# Residue replacements in an antibody Fv against a Bizionia heavy metal-binding domain-containing protein

The target is a heavy metal-binding domain-containing protein from Bizionia, or possibly one domain of it.

Target sequence: MIVTTTASVEGYKIIEYKGLVSASTVHSKVTSFMYRVEKFLESMEDNIDEAKQDALEKLQVKTQAINANAIVGVTIDMKTDTNTGYILLSVTGTAVTII

Starting Fv, numbered sequentially along each chain: VH: EVQLVESGGGLIQPGGSLRLSCAASGFAVGTNVMSWVRQAPGKGLEWVSVIDRSGRTLYADSVKGRFTISRDNSKNTLYLQMSSLRAEDTAVYYCARLYAYLFDYWGQGTMVTVSS VL: DIQMTQSPFTLSASVGDRVTITCRASQSIGDDLNWYQQKPGKAPKLLIYAASILQSGVPSRFSGSESGTDFTLTISSLQPEDFATYYCQQDLIYPFTFGQGTKVEIK

Backbone model:
Amino acid sequence: MIVTTTASVEGYKIIEYKGLVSASTVHSKVTSFMYRVEKFLESMEDNIDEAKQDALEKLQVKTQAINANAIVGVTIDMKTDTNTGYILLSVTGTAVTII
Amino acid sequence: EVQLVESGGGLIQPGGSLRLSCAASGFAVGTNVMSWVRQAPGKGLEWVSVIDRSGRTLYADSVKGRFTISRDNSKNTLYLQMSSLRAEDTAVYYCARLYAYLFDYWGQGTMVTVSS
Amino acid sequence: DIQMTQSPFTLSASVGDRVTITCRASQSIGDDLNWYQQKPGKAPKLLIYAASILQSGVPSRFSGSESGTDFTLTISSLQPEDFATYYCQQDLIYPFTFGQGTKVEIK
């Protein structure tokens, strides 16, 4: 399935707009036992990549369920919950049929 | 075809150790999110552990510090190393794949009985 | 951790009955709620994800709905193969947590 941040897919025509799709993931906070900045930054990078992959998979599954074959105009928002330190990652896009 | 086959269950005394294996076919363990879920006899499902695509691991509080999830990508096999086993760890242990946070494929389960 | 409270624990029904199972999350989880079916001696099977979306190959007599933190699985006309135990499960955040289960039995 094509998933893109652009409003269209070069070489394809959008023949139907099926609506907004969204998905979220919450990933674990980095533990307070990381005393080295380098190891902390590496762990945070991996957490963000995994959260993004999981959120995009959720988005694709929802898109398939409404019989769309592509997602355009995808945006990704990330927010840290200041109370818990957990990372909330939200993805949103427009489900479309392309030919 | 996706398949998951657990093995290594059995009868063990409290305080003992046991390693469960899960042989995967039809996909690569090393590039997928893999999990263990258990079910005590006559009881509900309990998530146990996960290993993500990057190799990060998470554990339920009930097993943290006693169980270790791991994988061997060359053998396409997921493991659960269990130690300091307790009677409450008695359960069927399922290996499962996560896609989009959905448990989309499950093994048949392997029974672990912790009893004197 | 997010607790999932499922009711009833056991439900007796006849073929053709409309069956409703409920599940409540201890906090907001959006639509990150799945339903699994389990038959004796078998692994669970995914029925519904994102609160209301049927997994491929699941009969249309199954449906899911949500209102706030309350979630409902409905079987519109119970069939003989539907006698099983049903679990709700939240997939917003680890640890993923399951309801206690609802066993649907022959009346």

All structures and effects on binding are computed estimates, presumably reasonable but not measured.

## Round 1: VH Y99->I

The replacement VH Y99->I, in CDR-H3, is disfavored by the calculation. Tyrosine rests against E57 and V61 on a target helix, whereas isoleucine only grazes E57, apparently lacking the ring's reach. The starting Fv remains the parent sequence.

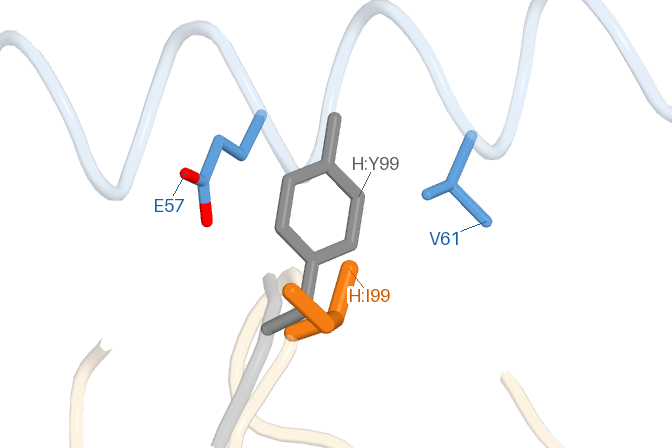
VH Y99->I with target E57 and V61, showing the old side chain in gray, the new one in orange and target residues in blue. Dashes in these pictures mark polar contacts in a single prediction; the text counts only contacts that most of the models share.

## Round 2: VH S54->A

VH S54->A, in CDR-H2, leaves the modelled interaction about the same and is not retained. Alanine gives up serine's packing against target E50 but keeps the backbone hydrogen bond to it, suggesting that the hydroxyl contributes little.

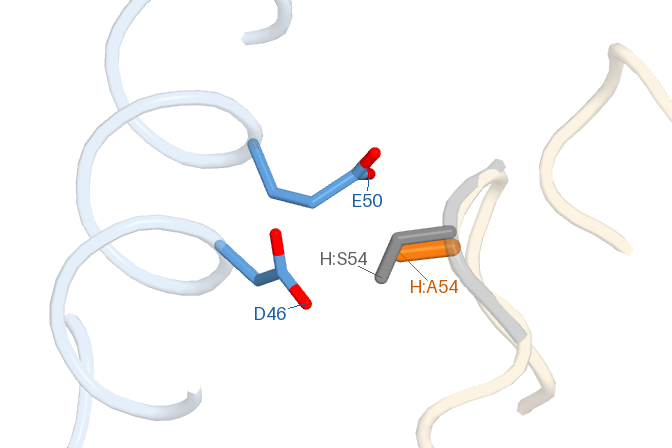
VH S54->A with target D46 and E50.

## Round 3: VH R56->L

With VH R56->L, also in CDR-H2, the prediction hardly changes. Arginine hydrogen-bonds to target S28 and N47 and lies against N47, which leucine merely brushes. These polar contacts appear dispensable, and the parent sequence stands.

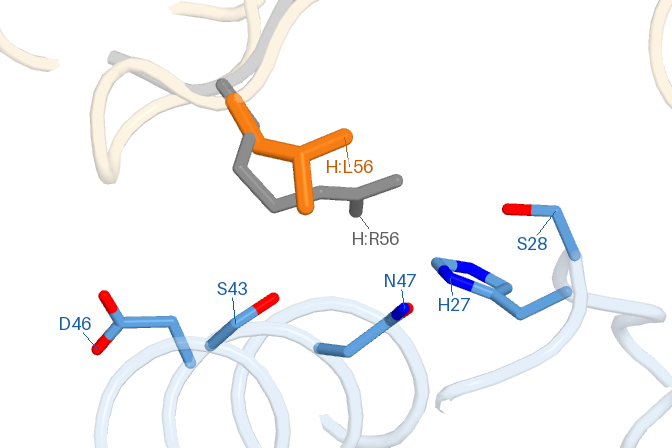
VH R56->L with target H27, S28, S43, D46 and N47.

## Round 4: VH R56->K

VH R56->K is essentially neutral in the calculation and is not adopted. Lysine preserves the positive charge, along with the hydrogen bond and packing at target N47. The bond to target S28 disappears at no evident cost.

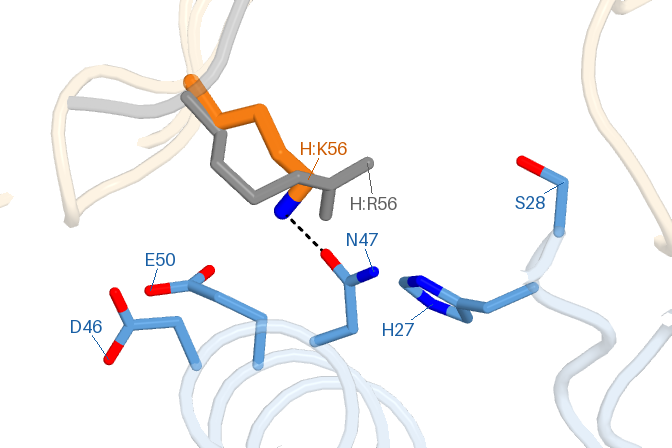
VH R56->K with target H27, S28, D46, N47 and E50.

## Round 5: VH A100->L

VH A100->L, in CDR-H3, makes the modelled interaction much weaker. Alanine nestles against target E57, K58 and V61, with its backbone hydrogen-bonded to E57. The leucine variant cannot be placed reliably, so crowding against the helix is only a plausible explanation. Alanine stays.

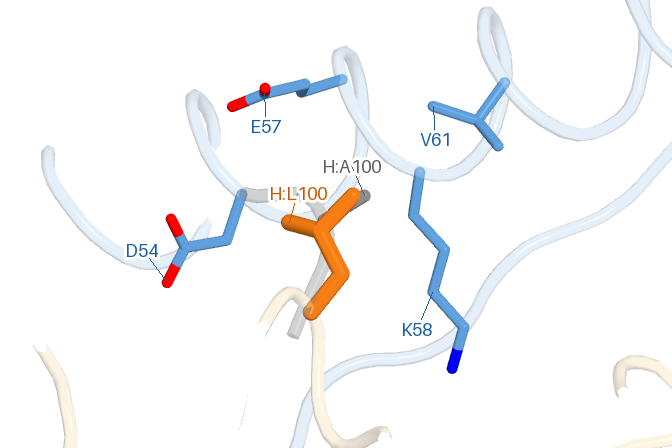
VH A100->L with target D54, E57, K58 and V61.

## Round 6: VL D31->Y

After VL D31->Y, in CDR-L1, the modelled interaction gets weaker. Aspartate forms a salt bridge with target K62, while the uncharged tyrosine finds no lasting contact. Losing the charge pair probably contributes, and aspartate is kept.

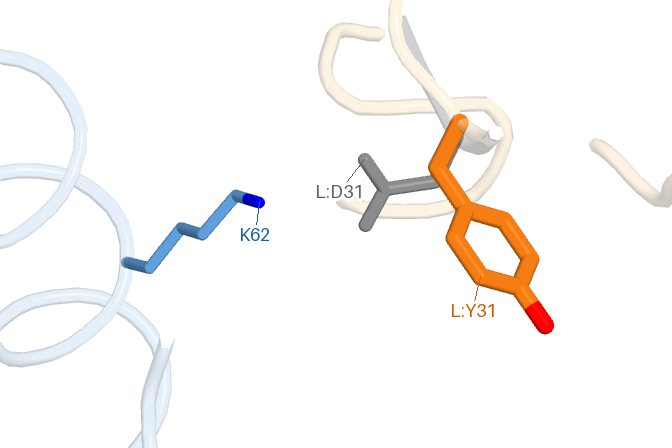
VL D31->Y with target K62.

## Round 7: VH Y99->K

VH Y99->K weakens the modelled interaction and is set aside. Although opposite in charge to target E57, lysine scarcely meets it and does not reproduce tyrosine's packing there or on target V61. Elsewhere, VH R53 gains a hydrogen bond to target Q53, while VH R56 loses its packing on target N47 and VH Y101 its bond to target H27.

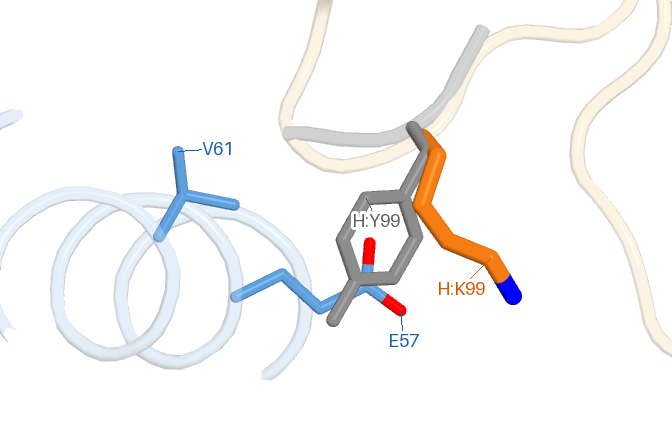
VH Y99->K with target E57 and V61.

## Round 8: VH R56->E

The charge reversal VH R56->E is neither favored nor disfavored by the calculation. Glutamate trades arginine's contacts with target S28 and N47 for a salt bridge to K29 and a hydrogen bond to S43, but sits near the negative target D46. VH S54 also stops packing against target E50. Gains and losses may cancel, or the position may matter little. The parent sequence is unchanged.

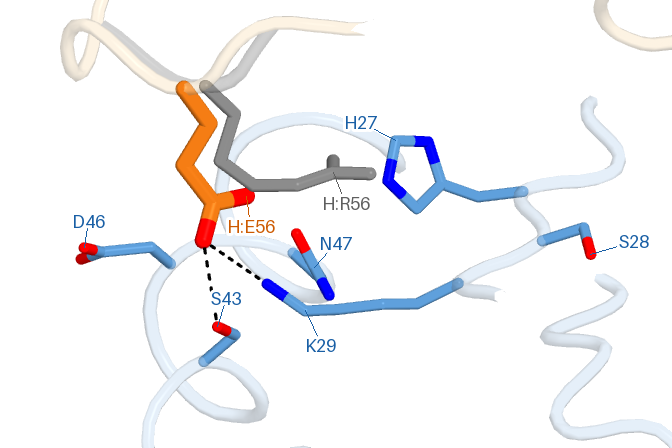
VH R56->E with target H27, S28, K29, S43, D46 and N47.

## Round 9: VH A100->T

VH A100->T is strongly disfavored by the calculation and is dropped. Alanine's fit against target E57, K58 and V61 gives way to an uncertain binding geometry. Since polar threonine and nonpolar leucine share this result, added bulk is the likely cause.

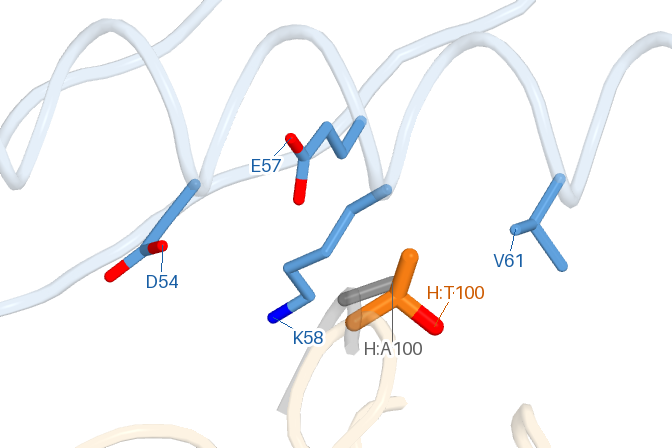
VH A100->T with target D54, E57, K58 and V61.

## Round 10: VH Y101->F

For VH Y101->F, in CDR-H3, the modelled interaction holds roughly level. Phenylalanine keeps the packing against target T25, D54 and K58 but lacks tyrosine's hydrogen bonds to H27 and D54. VH R53 also loses its bond to the backbone of target E50. The hydroxyl seems unnecessary, though tyrosine remains in the parent sequence.

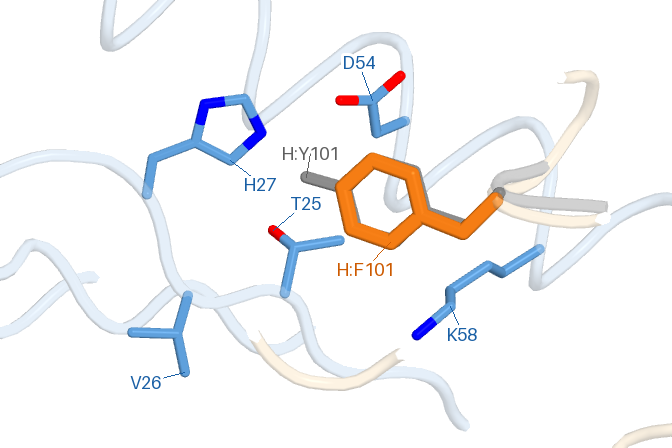
VH Y101->F with target T25, V26, H27, D54 and K58.

## Round 11: VH Y99->L

VH Y99->L gives a weaker modelled interaction and is not kept. Like isoleucine, leucine only skims target E57 and misses V61, suggesting that hydrophobicity alone cannot replace the ring. VL D91 gains a salt bridge with target K58, while VH R53 loses its bond to the target E50 backbone.

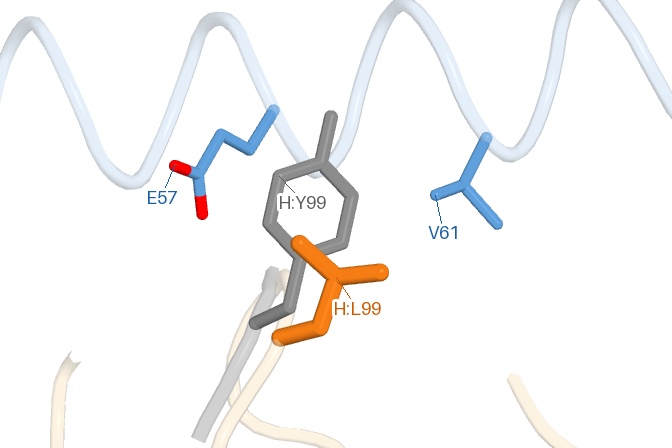
VH Y99->L with target E57 and V61.

## Round 12: VL D32->N

VL D32->N, in CDR-L1, is favored by the calculation and enters the parent sequence. Aspartate's salt bridge with target K58 gives way to hydrogen bonds with target S24 and K58. VL D91 now engages that lysine through a salt bridge and a backbone hydrogen bond, and VL L92 settles against target T25. The neutral amide may let K58 pair with another acid while extending the polar network.

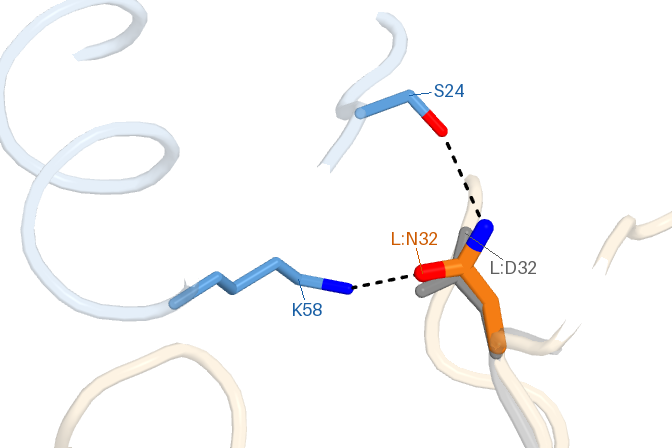
VL D32->N with target S24 and K58.

## Round 13: VL D31->E

On the new parent sequence, VL D31->E is disfavored by the calculation, so aspartate stays. The salt bridge with target K62 persists, although VH A100 loses its packing on target V61. The longer side chain may shift the fit, but its own contacts do not explain the result.

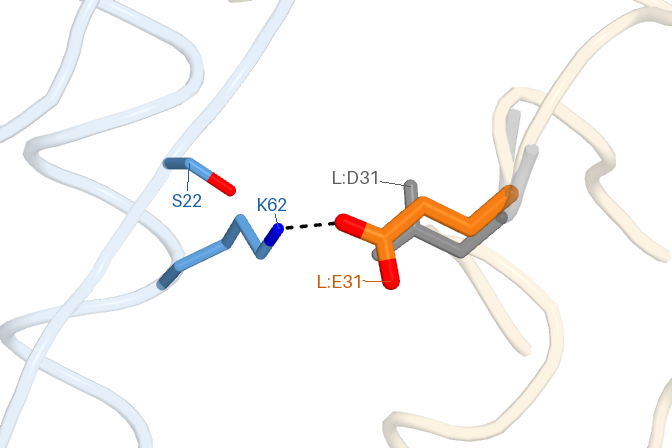
VL D31->E with target S22 and K62.

## Round 14: VH Y99->N

With VH Y99->N, the modelled interaction gets much weaker, and tyrosine is retained. Packing on target E57 and V61 dwindles to a marginal contact with E57. Hydrogen bonds involving backbone atoms also vanish between VH R53 and target E50, and between VH A100 and target E57. The ring may therefore help seat both loops.

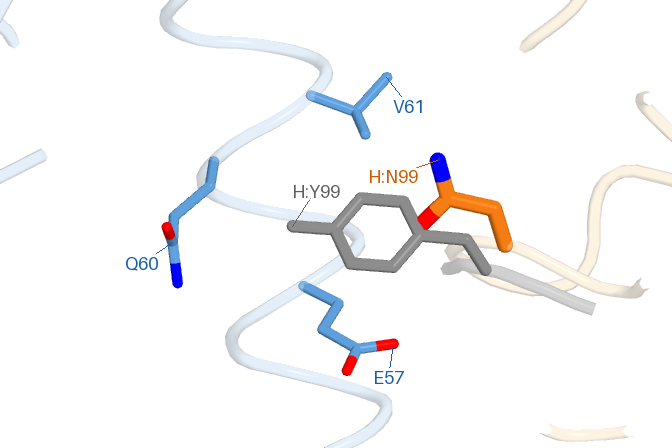
VH Y99->N with target E57, Q60 and V61.

## Round 15: VH Y101->R

VH Y101->R makes the modelled interaction stronger and is carried forward. Arginine preserves the packing against target T25, D54 and K58, exchanges the hydrogen bond to D54 for a salt bridge, and bonds to the target V26 backbone. Its long stem and positive tip appear to suit this partly acidic site. VL N32 gains a bond to the target S24 backbone, while VH S54 loses packing on target E50 and VL D91 its backbone bond to target K58.

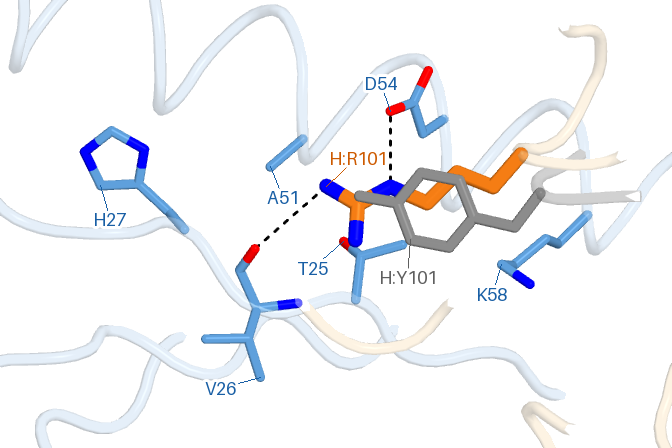
VH Y101->R with target T25, V26, H27, A51, D54 and K58.

## Final design and target preferences

The best design carries VL D32->N / VH Y101->R. Its interface is confidently predicted, and its modelled interaction is much stronger than that of the starting Fv.

Final sequence: VH: EVQLVESGGGLIQPGGSLRLSCAASGFAVGTNVMSWVRQAPGKGLEWVSVIDRSGRTLYADSVKGRFTISRDNSKNTLYLQMSSLRAEDTAVYYCARLYARLFDYWGQGTMVTVSS VL: DIQMTQSPFTLSASVGDRVTITCRASQSIGDNLNWYQQKPGKAPKLLIYAASILQSGVPSRFSGSESGTDFTLTISSLQPEDFATYYCQQDLIYPFTFGQGTKVEIK

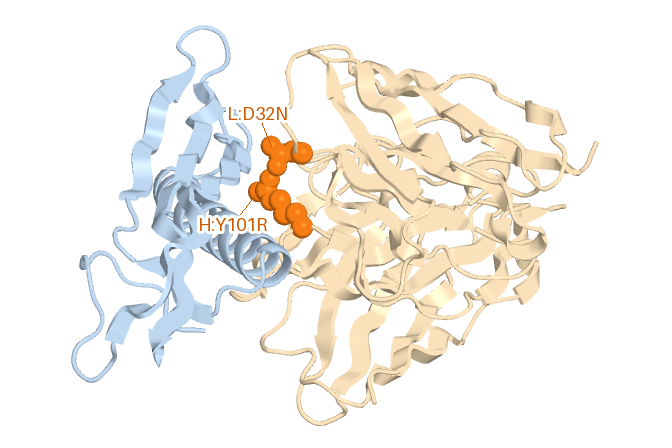
The final complex, with the target pale blue, the binder pale orange and the side chains changed by VL D32->N / VH Y101->R as orange spheres.

The predictions favor a CDR-H3 fitted closely to the target helix, with a tyrosine ring at VH 99 against target E57 and V61, a small alanine at VH 100, and arginine at VH 101 paired with target D54. In VL, they favor aspartate at 31 facing target K62 and neutral asparagine at 32, which shares target K58 with VL D91. VH R53 forms salt bridges with target E50, D54 and E57, and VL L92 and I93 cover target V26, although no replacement tests these positions.

The calculation disfavors nonaromatic residues at VH 99, added bulk at VH 100, and tyrosine or even glutamate at VL 31. The replacements tried at VH 54 and 56 make little predicted difference.